# Mutations in a nanobody modeled against an antibiotic biosynthesis monooxygenase

The site on this antibiotic biosynthesis monooxygenase from Actinomycetota posed a mixed chemical problem. Acidic and hydrophobic side chains lay close together on helices, beside a strand with backbone groups available for hydrogen bonding. A binder had to accommodate all three, since burying a charge or polar group without a partner is costly. All structures and outcomes here were computed, not measured, so every effect on binding should be read as a prediction.

Target sequence: MTVVLAVTWVAREGEGDAVAALLRQLMPLSRAEPGCLQYDAHRDPEEPNTFFLFERYADDDALDAHSGSDYFRELVLGQALPLLASRQRTTLTPLT

Starting nanobody (VHH, 123 residues): QVQLVESGGGLVQAGGSLRLSCAASGFVSRIFATGWYRQAPGKEREFVAAIVRAGGTTYYADSVKGRFTISRDNAKNTVYLQMNSLKPEDTAVYYCAVDLNGSITDAEGYDYWGQGTQVTVSS

Folding the sequences together gives this model.
Amino acid sequence: MTVVLAVTWVAREGEGDAVAALLRQLMPLSRAEPGCLQYDAHRDPEEPNTFFLFERYADDDALDAHSGSDYFRELVLGQALPLLASRQRTTLTPLT
Amino acid sequence: QVQLVESGGGLVQAGGSLRLSCAASGFVSRIFATGWYRQAPGKEREFVAAIVRAGGTTYYADSVKGRFTISRDNAKNTVYLQMNSLKPEDTAVYYCAVDLNGSITDAEGYDYWGQGTQVTVSS
Repeated sequence: MTVVLAVTWVAREGEGDAVAALLRQLMPLSRAEPGCLQYDAHRDPEEPNTFFLFERYADDDALDAHSGSDYFRELVLGQALPLLASRQRTTLTPLT
Repeated sequence: QVQLVESGGGLVQAGGSLRLSCAASGFVSRIFATGWYRQAPGKEREFVAAIVRAGGTTYYADSVKGRFTISRDNAKNTVYLQMNSLKPEDTAVYYCAVDLNGSITDAEGYDYWGQGTQVTVSS
């Protein structure tokens, strides 16, 4: 079953551009994964430290492949998370 | 929903070892990380260790680095905390918790908590 994530990242004060740069790296890497069906990052034009990510994976194993990748460990866990003031990840099921 | 069952607490002499277990059930594929926190009487709950479910990256509080090891067995949906070289200061109720959002060390971001297991280290 397709796994859908709605994710909000809020960068720490002064870190918005650094987070945007990391997301620009993450999008093509994520989209190259066979099980990643969609990975789109967005920046709020009125709250420039706030980003919204919409992600879709073929199944739970595909999400685990994304989250367990070397680039996720390096870019998300190692670089992005320390720059965030908050993060919320909502797991959704598609309406059919 | 995720349900957590902790085990492995007890009484041990200083210098000894214990292994805590946290078995998860329910929607376990949604877990981002599993963590251990502890609370001594009259103190705030403090972070001990966490492990990211996918990939297995680990995090430790400075007070336990080199003595405690967190690990997981994803086939059993179980996370372990191996506690070596225990000190009286490690005496606390230990809680496992699951993080759906990627909070890692921030207790306020953990979504489901176990009941706690007592660890007592005698001198």

Residues are numbered sequentially along each chain, without an antibody numbering scheme. Each candidate was built on the best design so far and compared with it, and all mutations were in the binder.

In the starting model, binder R30 and R53 formed salt bridges with target D60 and D64, respectively. Binder F32 lay against target F72, L77 and R89, while the third complementarity-determining region (CDR3) hydrogen-bonded to the target strand at R87 and R89.

## T57I

T57, in CDR2, rested against target L77. The model output for T57I indicated severely impaired binding, and the candidate could not be placed on the target with confidence. Isoleucine might seem a natural partner for leucine, but the lost hydroxyl or the extra bulk may have mattered more than the added hydrophobicity.

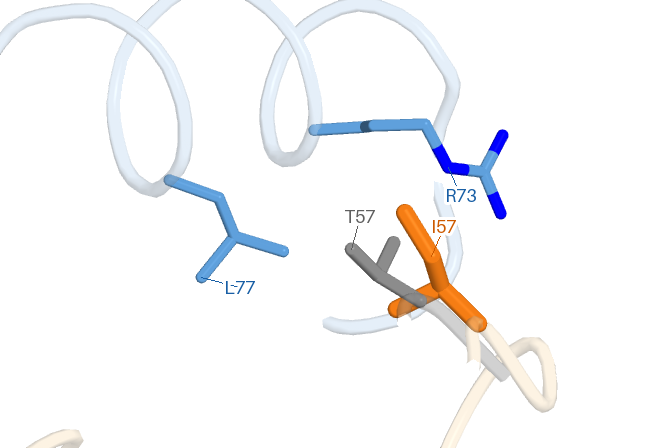
T57I is shown near target R73 and L77, with the old side chain in gray, the new one in orange and target residues in blue, as in all close-ups. In every panel, a dashed line is a polar contact in that particular model; the text goes by what most predictions agree on, which may be fewer bonds.

## G55F

G55, in CDR2, only grazed target G68. When G55F was modeled, the complex was greatly destabilized and had no reliable arrangement. A phenyl ring probably found no room so close to the helix, or the loop may have needed a backbone conformation that glycine adopts more easily.

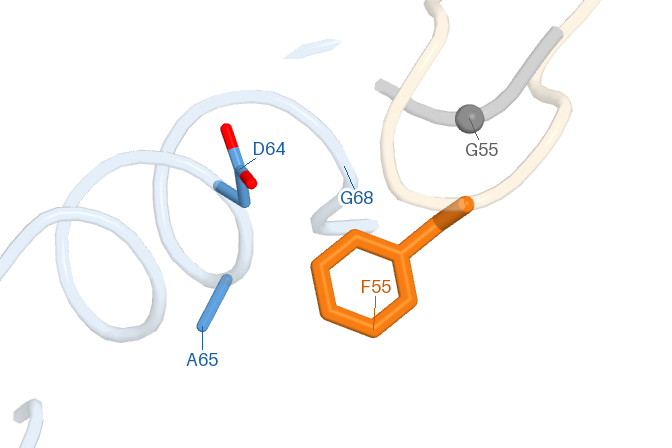
G55F is shown with target D64, A65 and G68.

## Y59L

Y59, in CDR2, made marginal contact with target L77. Carrying Y59L, the binder formed a weaker predicted interaction than the starting design did.

L59 had no persistent target contact. Binder A54 exchanged its contact with target S67 for one with L63, and binder T57 reached target R73. The salt bridge from binder R53 to target D64 disappeared, as did the packing of binder R30 on target T91. These scattered changes suggested that tyrosine helped to position the binder despite touching little itself.

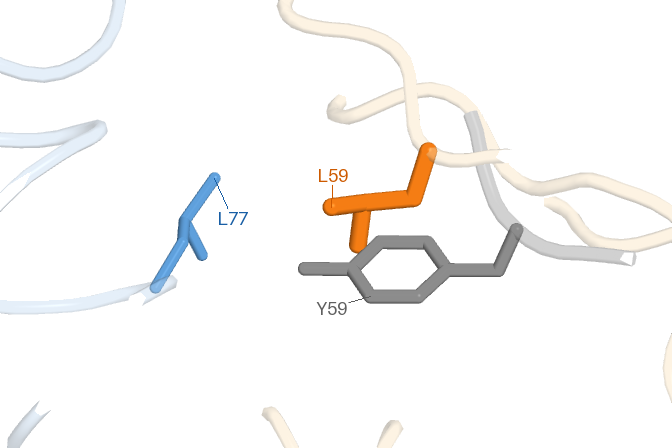
Y59L is shown beside target L77.

## V52L

V52, also in CDR2, lay just within reach of target L77. Set against the starting design, the V52L variant was far inferior in predicted binding, and its position on the target was unresolved. Leucine is longer and branches farther from the backbone than valine, so it may have crowded the loop.

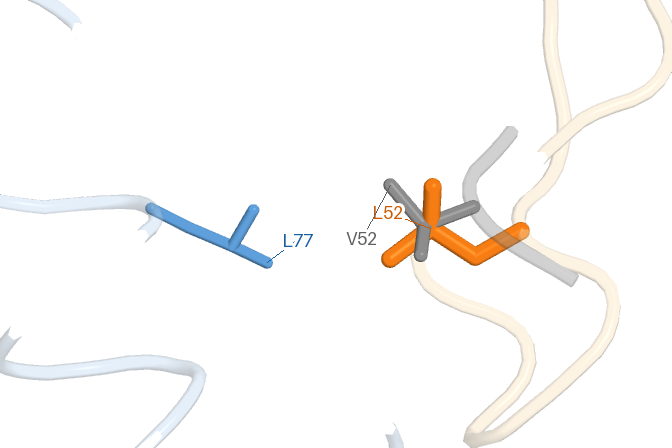
V52L is shown beside target L77.

## Y59W

Tryptophan replaced Y59, the tyrosine that brushed target L77. In the Y59W variant, predicted recognition of the target was poorer. W59 did pack against L77, so the contacts did not explain the decline. Aromatic character alone was evidently not enough to stand in for tyrosine.

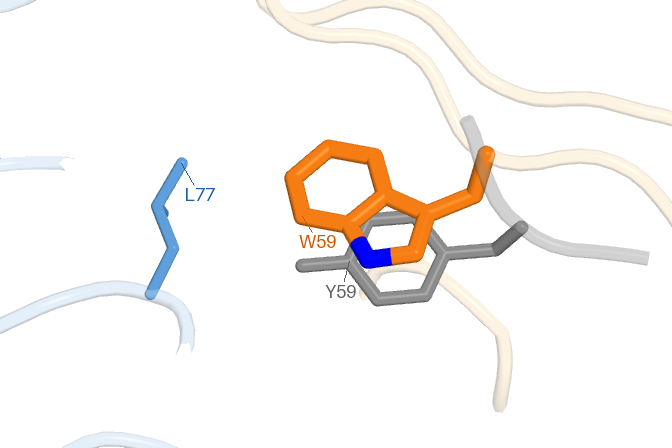
Y59W is shown with target L77.

## Y59M

The same tyrosine at the fringe of target L77 was changed to methionine. The model output for Y59M pointed to impaired binding.

M59 made no lasting target contact. Binder A54 gained packing on target L63, and binder T57 met target R73 and hydrogen-bonded to the backbone of S67. However, binder R53 lost its salt bridge to target D64, and binder R30 lost both its backbone hydrogen bond to target R89 and its contact with T91. With leucine, tryptophan and methionine all falling short, tyrosine's particular shape or its hydroxyl appeared to matter.

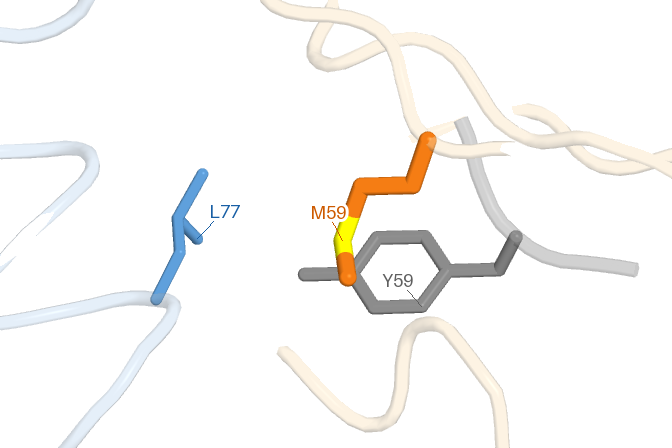
Y59M is shown near target L77.

## S103K

S103, in CDR3, had no consistent contact with the target. When S103K was modeled, the stability of the complex was essentially unaffected. K103 formed a hydrogen bond to the backbone of target A85, but such a bond may barely repay the cost of displacing water and restraining a flexible side chain. The mutation was not retained.

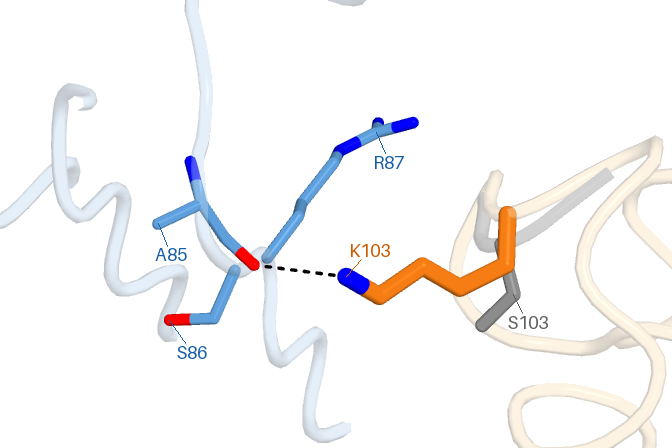
S103K is shown with target A85, S86 and R87.

## L100T and N101Q

Two CDR3 residues were changed together. L100 had bonded through its backbone to target R89. N101 had made a backbone hydrogen bond to target R87, packed on Q88 and bonded to the backbone of R89. Carrying L100T and N101Q, the binder formed a stronger predicted interaction than the starting design did, and this candidate became the best design so far.

Q101 kept the asparagine's contacts and also packed against target R89. T100 only skimmed R89, and binder R30 lost its backbone hydrogen bond to that residue. The longer glutamine may have fitted the strand better, but neither mutation was tested alone, so the gain belonged to the pair.

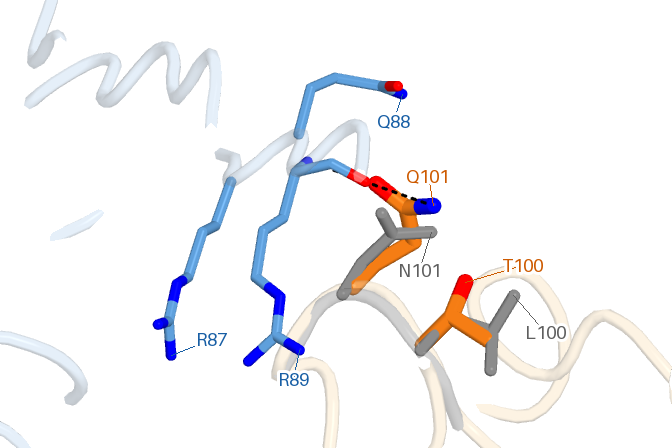
L100T and N101Q are shown with target R87, Q88 and R89.

## F32L and A54E

F32, in CDR1, packed against target F72, L77 and R89, and A54, in CDR2, against target D64 and S67. Compared with the best design so far, the F32L/A54E variant was far inferior in predicted binding and had no credible placement. Leucine could have underfilled the space left by the ring, while glutamate brought a negative charge close to target D64. Either change might have been responsible.

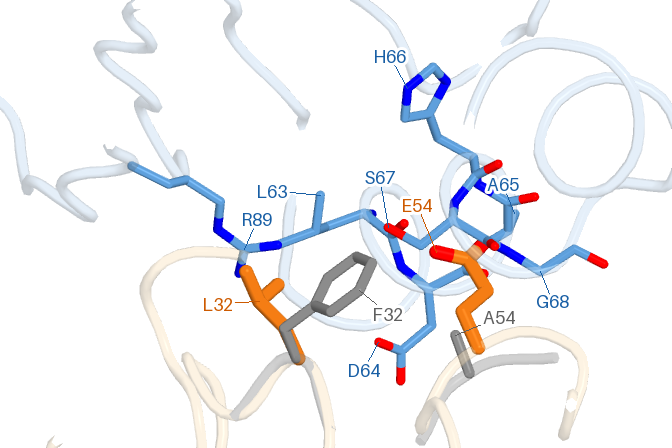
F32L and A54E are shown with target L63 through G68 and R89, with the variant superimposed on the earlier design's pose.

## T100I

T100, introduced earlier in CDR3, touched target R89 only lightly. In the T100I variant, modeled recognition of the target was poorer, so threonine was kept.

I100 made a backbone hydrogen bond to target R89, and binder S29 gained a hydrogen bond to target D60, but binder Q101 lost its backbone bond to target R87. This exchange did not clearly account for the result. A small, polar side chain may simply have suited position 100 better than a larger hydrophobic one.

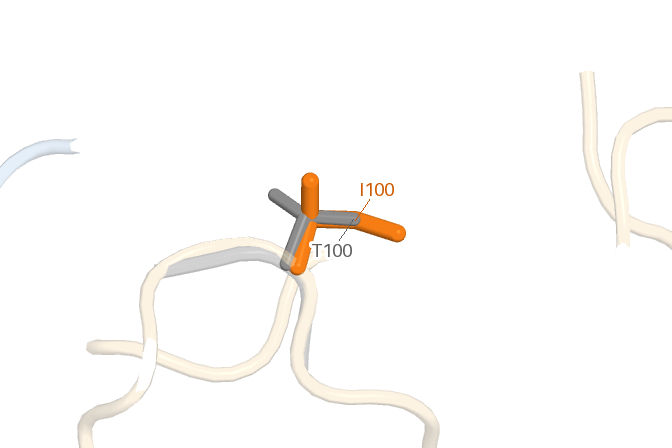
T100I is shown with no target residue close enough to be drawn.

## F32N and Q101N

F32 lay against target F72, L77 and R89, while Q101 packed on target Q88 and R89 and hydrogen-bonded to R87 and R89. The model output for F32N with Q101N indicated greatly impaired binding, with no dependable pose. Asparagine at 101 had been compatible with the starting complex, so suspicion fell mainly on placing a small amide against a hydrophobic patch at 32. That mutation was not isolated, however.

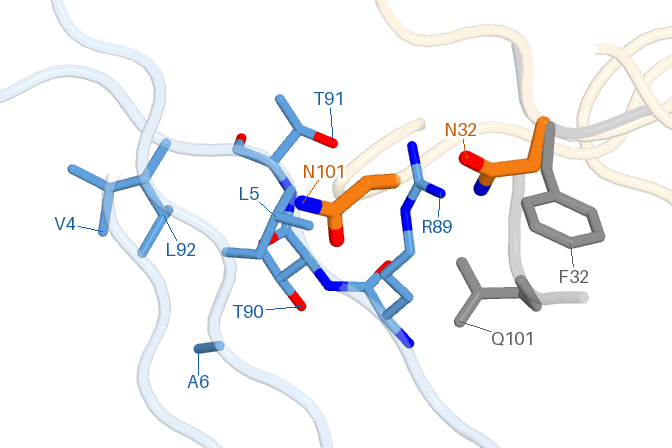
F32N and Q101N are shown with target V4 through A6 and R89 through L92, with the variant laid onto the earlier design's pose.

## V52I and A54I

In CDR2, V52 glanced off target L77 and A54 sat against target D64 and S67. When V52I and A54I were modeled together, the complex was severely destabilized and its geometry became uncertain. Both mutations added bulk, consistent with a loop that had little spare room, although their separate effects were unknown.

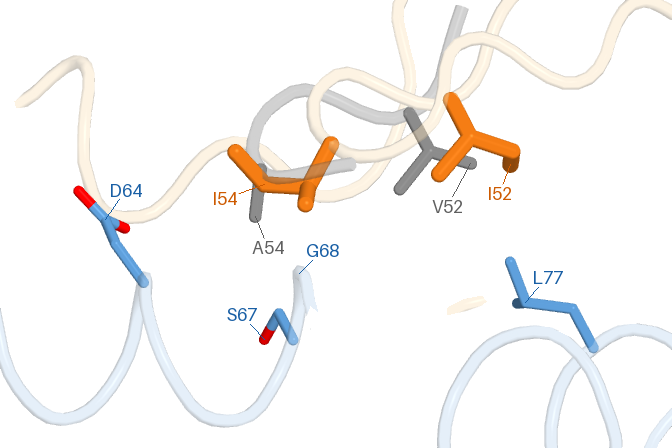
V52I and A54I are shown with target D64, S67, G68 and L77.

## A107P

A107, in CDR3, made no sustained contact with the target. Carrying A107P, the binder formed a predicted interaction that roughly matched that of the best design so far. P107 likewise stayed clear of the target. The loop apparently tolerated proline's backbone restriction without benefiting from it, and alanine was kept.

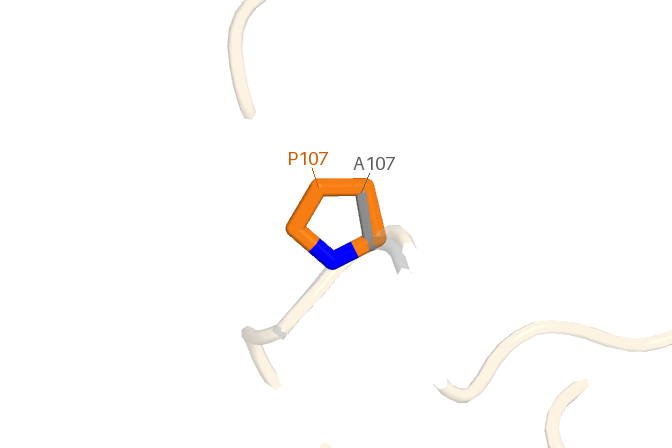
A107P is shown, with no target residue near enough to appear.

## G102M

G102, in CDR3, made only faint contact with target L81 and R87. Set against the best design so far, the G102M variant was superior in predicted binding and was carried forward.

M102 packed against target L81 and R89 and made a backbone hydrogen bond to R87, while binder Q101 gave up its own. Binder R30 and T100 each gained a backbone hydrogen bond to target R89. The flexible, nonpolar methionine probably filled space that glycine had left empty, and may have steadied the neighboring bonds along the strand.

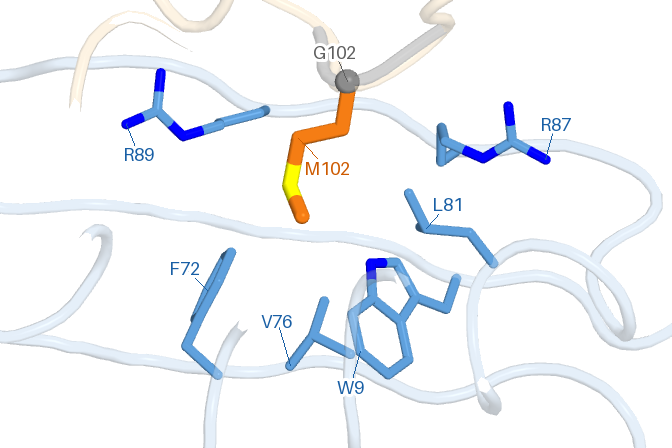
G102M is shown among target W9, F72, V76, L81, R87 and R89.

## A54R and M102E

A54 rested on target D64 and S67, and the newly added M102 packed on target L81 and R89 and bonded to R87. In the A54R/M102E variant, predicted recognition was far poorer, and no trustworthy complex emerged.

Each new charge had a possible partner in target D64 or the target arginines. Yet arginine may have been too large for position 54, and glutamate would have put a carboxylate beside hydrophobic L81. The two possible costs could not be separated.

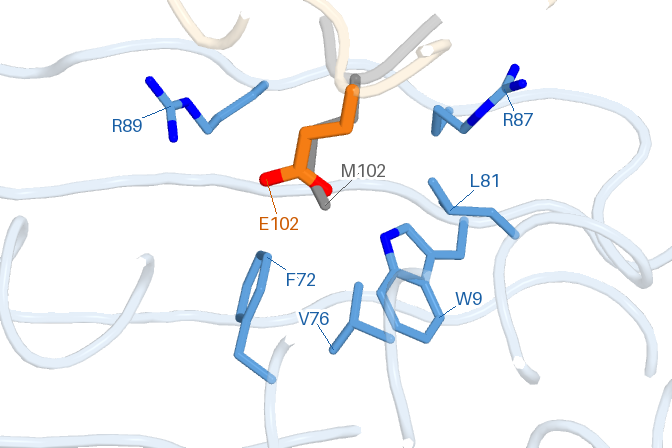
M102E is shown among target W9, F72, V76, L81, R87 and R89.

## R53P and A54N

In CDR2, R53 formed a salt bridge with target D64, and A54 contacted target D64 and S67. The model output for R53P with A54N indicated heavily impaired binding and left the binder's placement in doubt. Proline removed the positive charge and constrained the backbone, while asparagine enlarged its neighbor. Any of these changes could have disturbed the fit to the helix.

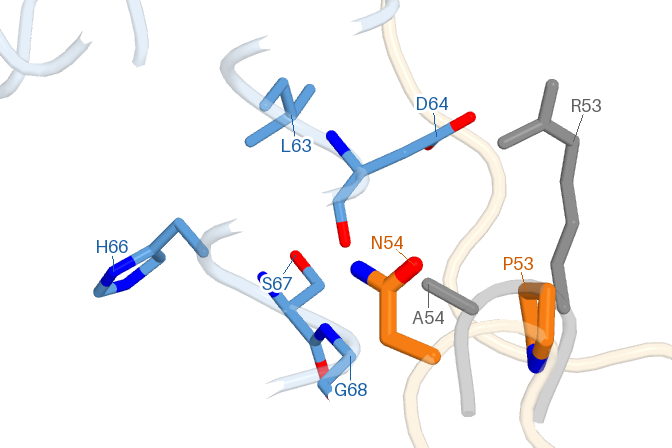
R53P and A54N are shown with target L63, D64, H66, S67 and G68, with the variant overlaid on the earlier design's pose.

## S29V

S29, in CDR1, lay against target D60. When S29V was modeled, the complex was strongly destabilized, and no convincing pose was found. Valine probably suited this spot poorly because it set a branched, nonpolar group beside a carboxylate, where serine could offer a hydroxyl.

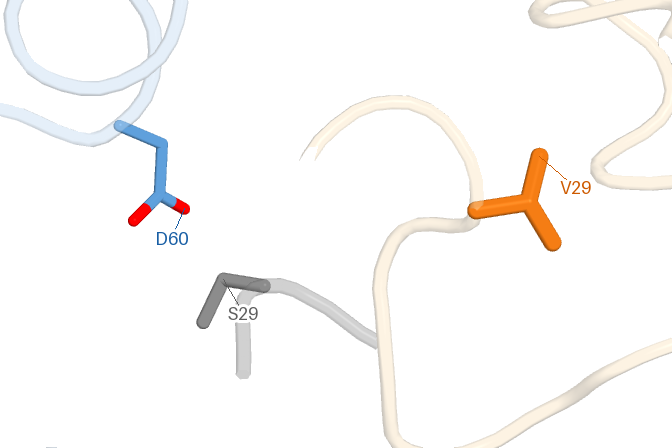
S29V is shown beside target D60, with the variant superimposed on the earlier design's pose.

## A54G

A54, in CDR2, pressed against target D64 and S67. Carrying A54G, the binder formed a stronger predicted interaction than the best design so far, and the mutation was retained.

G54 made a backbone hydrogen bond to target D64. In CDR1, binder F27 gained packing on target T91 and T93, and binder S29 on target V3. Removing the methyl group may have let CDR2 settle against the helix and drawn CDR1 closer as well. This agreed with the poor predictions for every candidate with a larger residue at 54, though each of those had carried a second mutation.

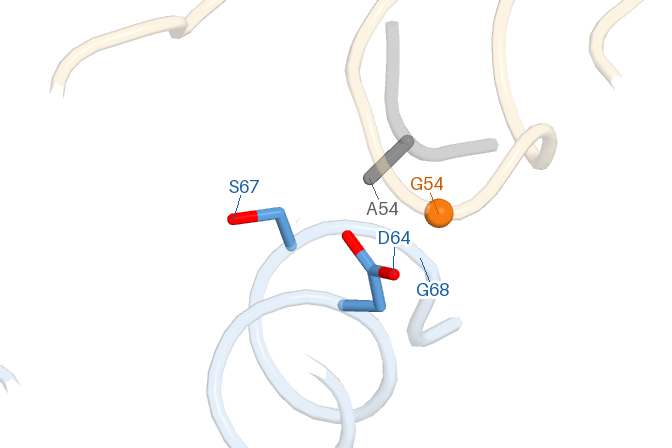
A54G is shown with target D64, S67 and G68.

## F27W

F27, in CDR1, now packed on target T91 and T93. Set against the best design so far, the F27W variant was practically indistinguishable in predicted binding and was not adopted. W27 kept the contact with target T91 and traded T93 for L92, while binder M102 added packing on target R87. The larger ring appeared to shift contacts without a net gain.

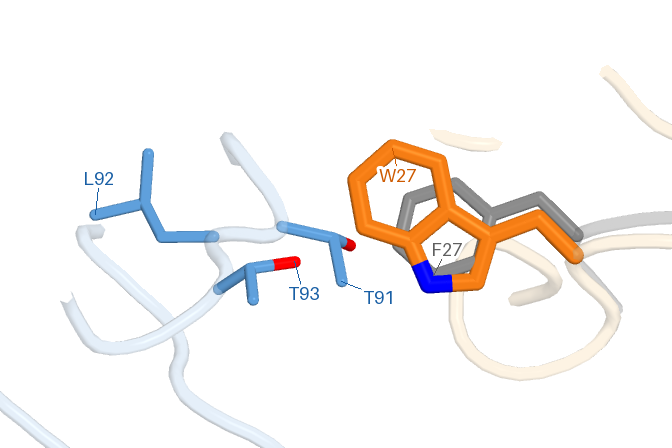
F27W is shown with target T91, L92 and T93.

## The overall best design

The best design combined A54G, L100T, N101Q and G102M. Its predicted binding was far better than that of the starting nanobody, and its interface was modeled with confidence.

Final sequence: QVQLVESGGGLVQAGGSLRLSCAASGFVSRIFATGWYRQAPGKEREFVAAIVRGGGTTYYADSVKGRFTISRDNAKNTVYLQMNSLKPEDTAVYYCAVDTQMSITDAEGYDYWGQGTQVTVSS

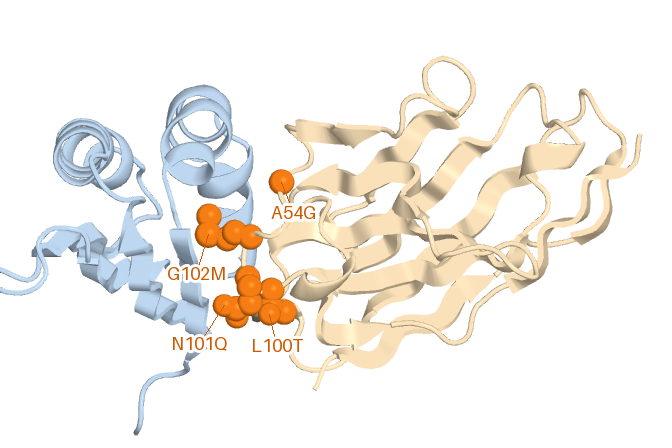
The final complex is shown with the target in pale blue, the binder in pale orange and the side chains that differ from the start as orange spheres.

## What the predictions favored at this site

At the target's acidic helix, the predictions favored positive charge alongside very small residues. In the final model, binder R53 formed salt bridges with target D60 and D64, and the binder's framework residue R72 also paired with D64. Binder S29 hydrogen-bonded to target D60, and glycine was preferred at binder positions 54 and 55.

The hydrophobic patch was served by the aromatic binder F32 against target F72 and L77, and by the long, nonpolar M102 against target L81. Around target L77, the binder's original V52, T57 and Y59 fared better than every replacement tried.

Along the strand, binder R30, T100, Q101 and M102 made hydrogen bonds involving backbone atoms with target R87 or R89. Threonine and glutamine were favored as a pair at 100 and 101. Either phenylalanine or tryptophan served at binder position 27 against target T91, and the changes at 103 and 107 made little difference.

The predictions argued against added bulk in CDR2 and against hydrophobic replacements for binder S29, T57 or T100. Less certainly, because the mutations came in pairs, they also discouraged removing the ring at 32 or the arginine at 53, or placing a charge at 54 or 102.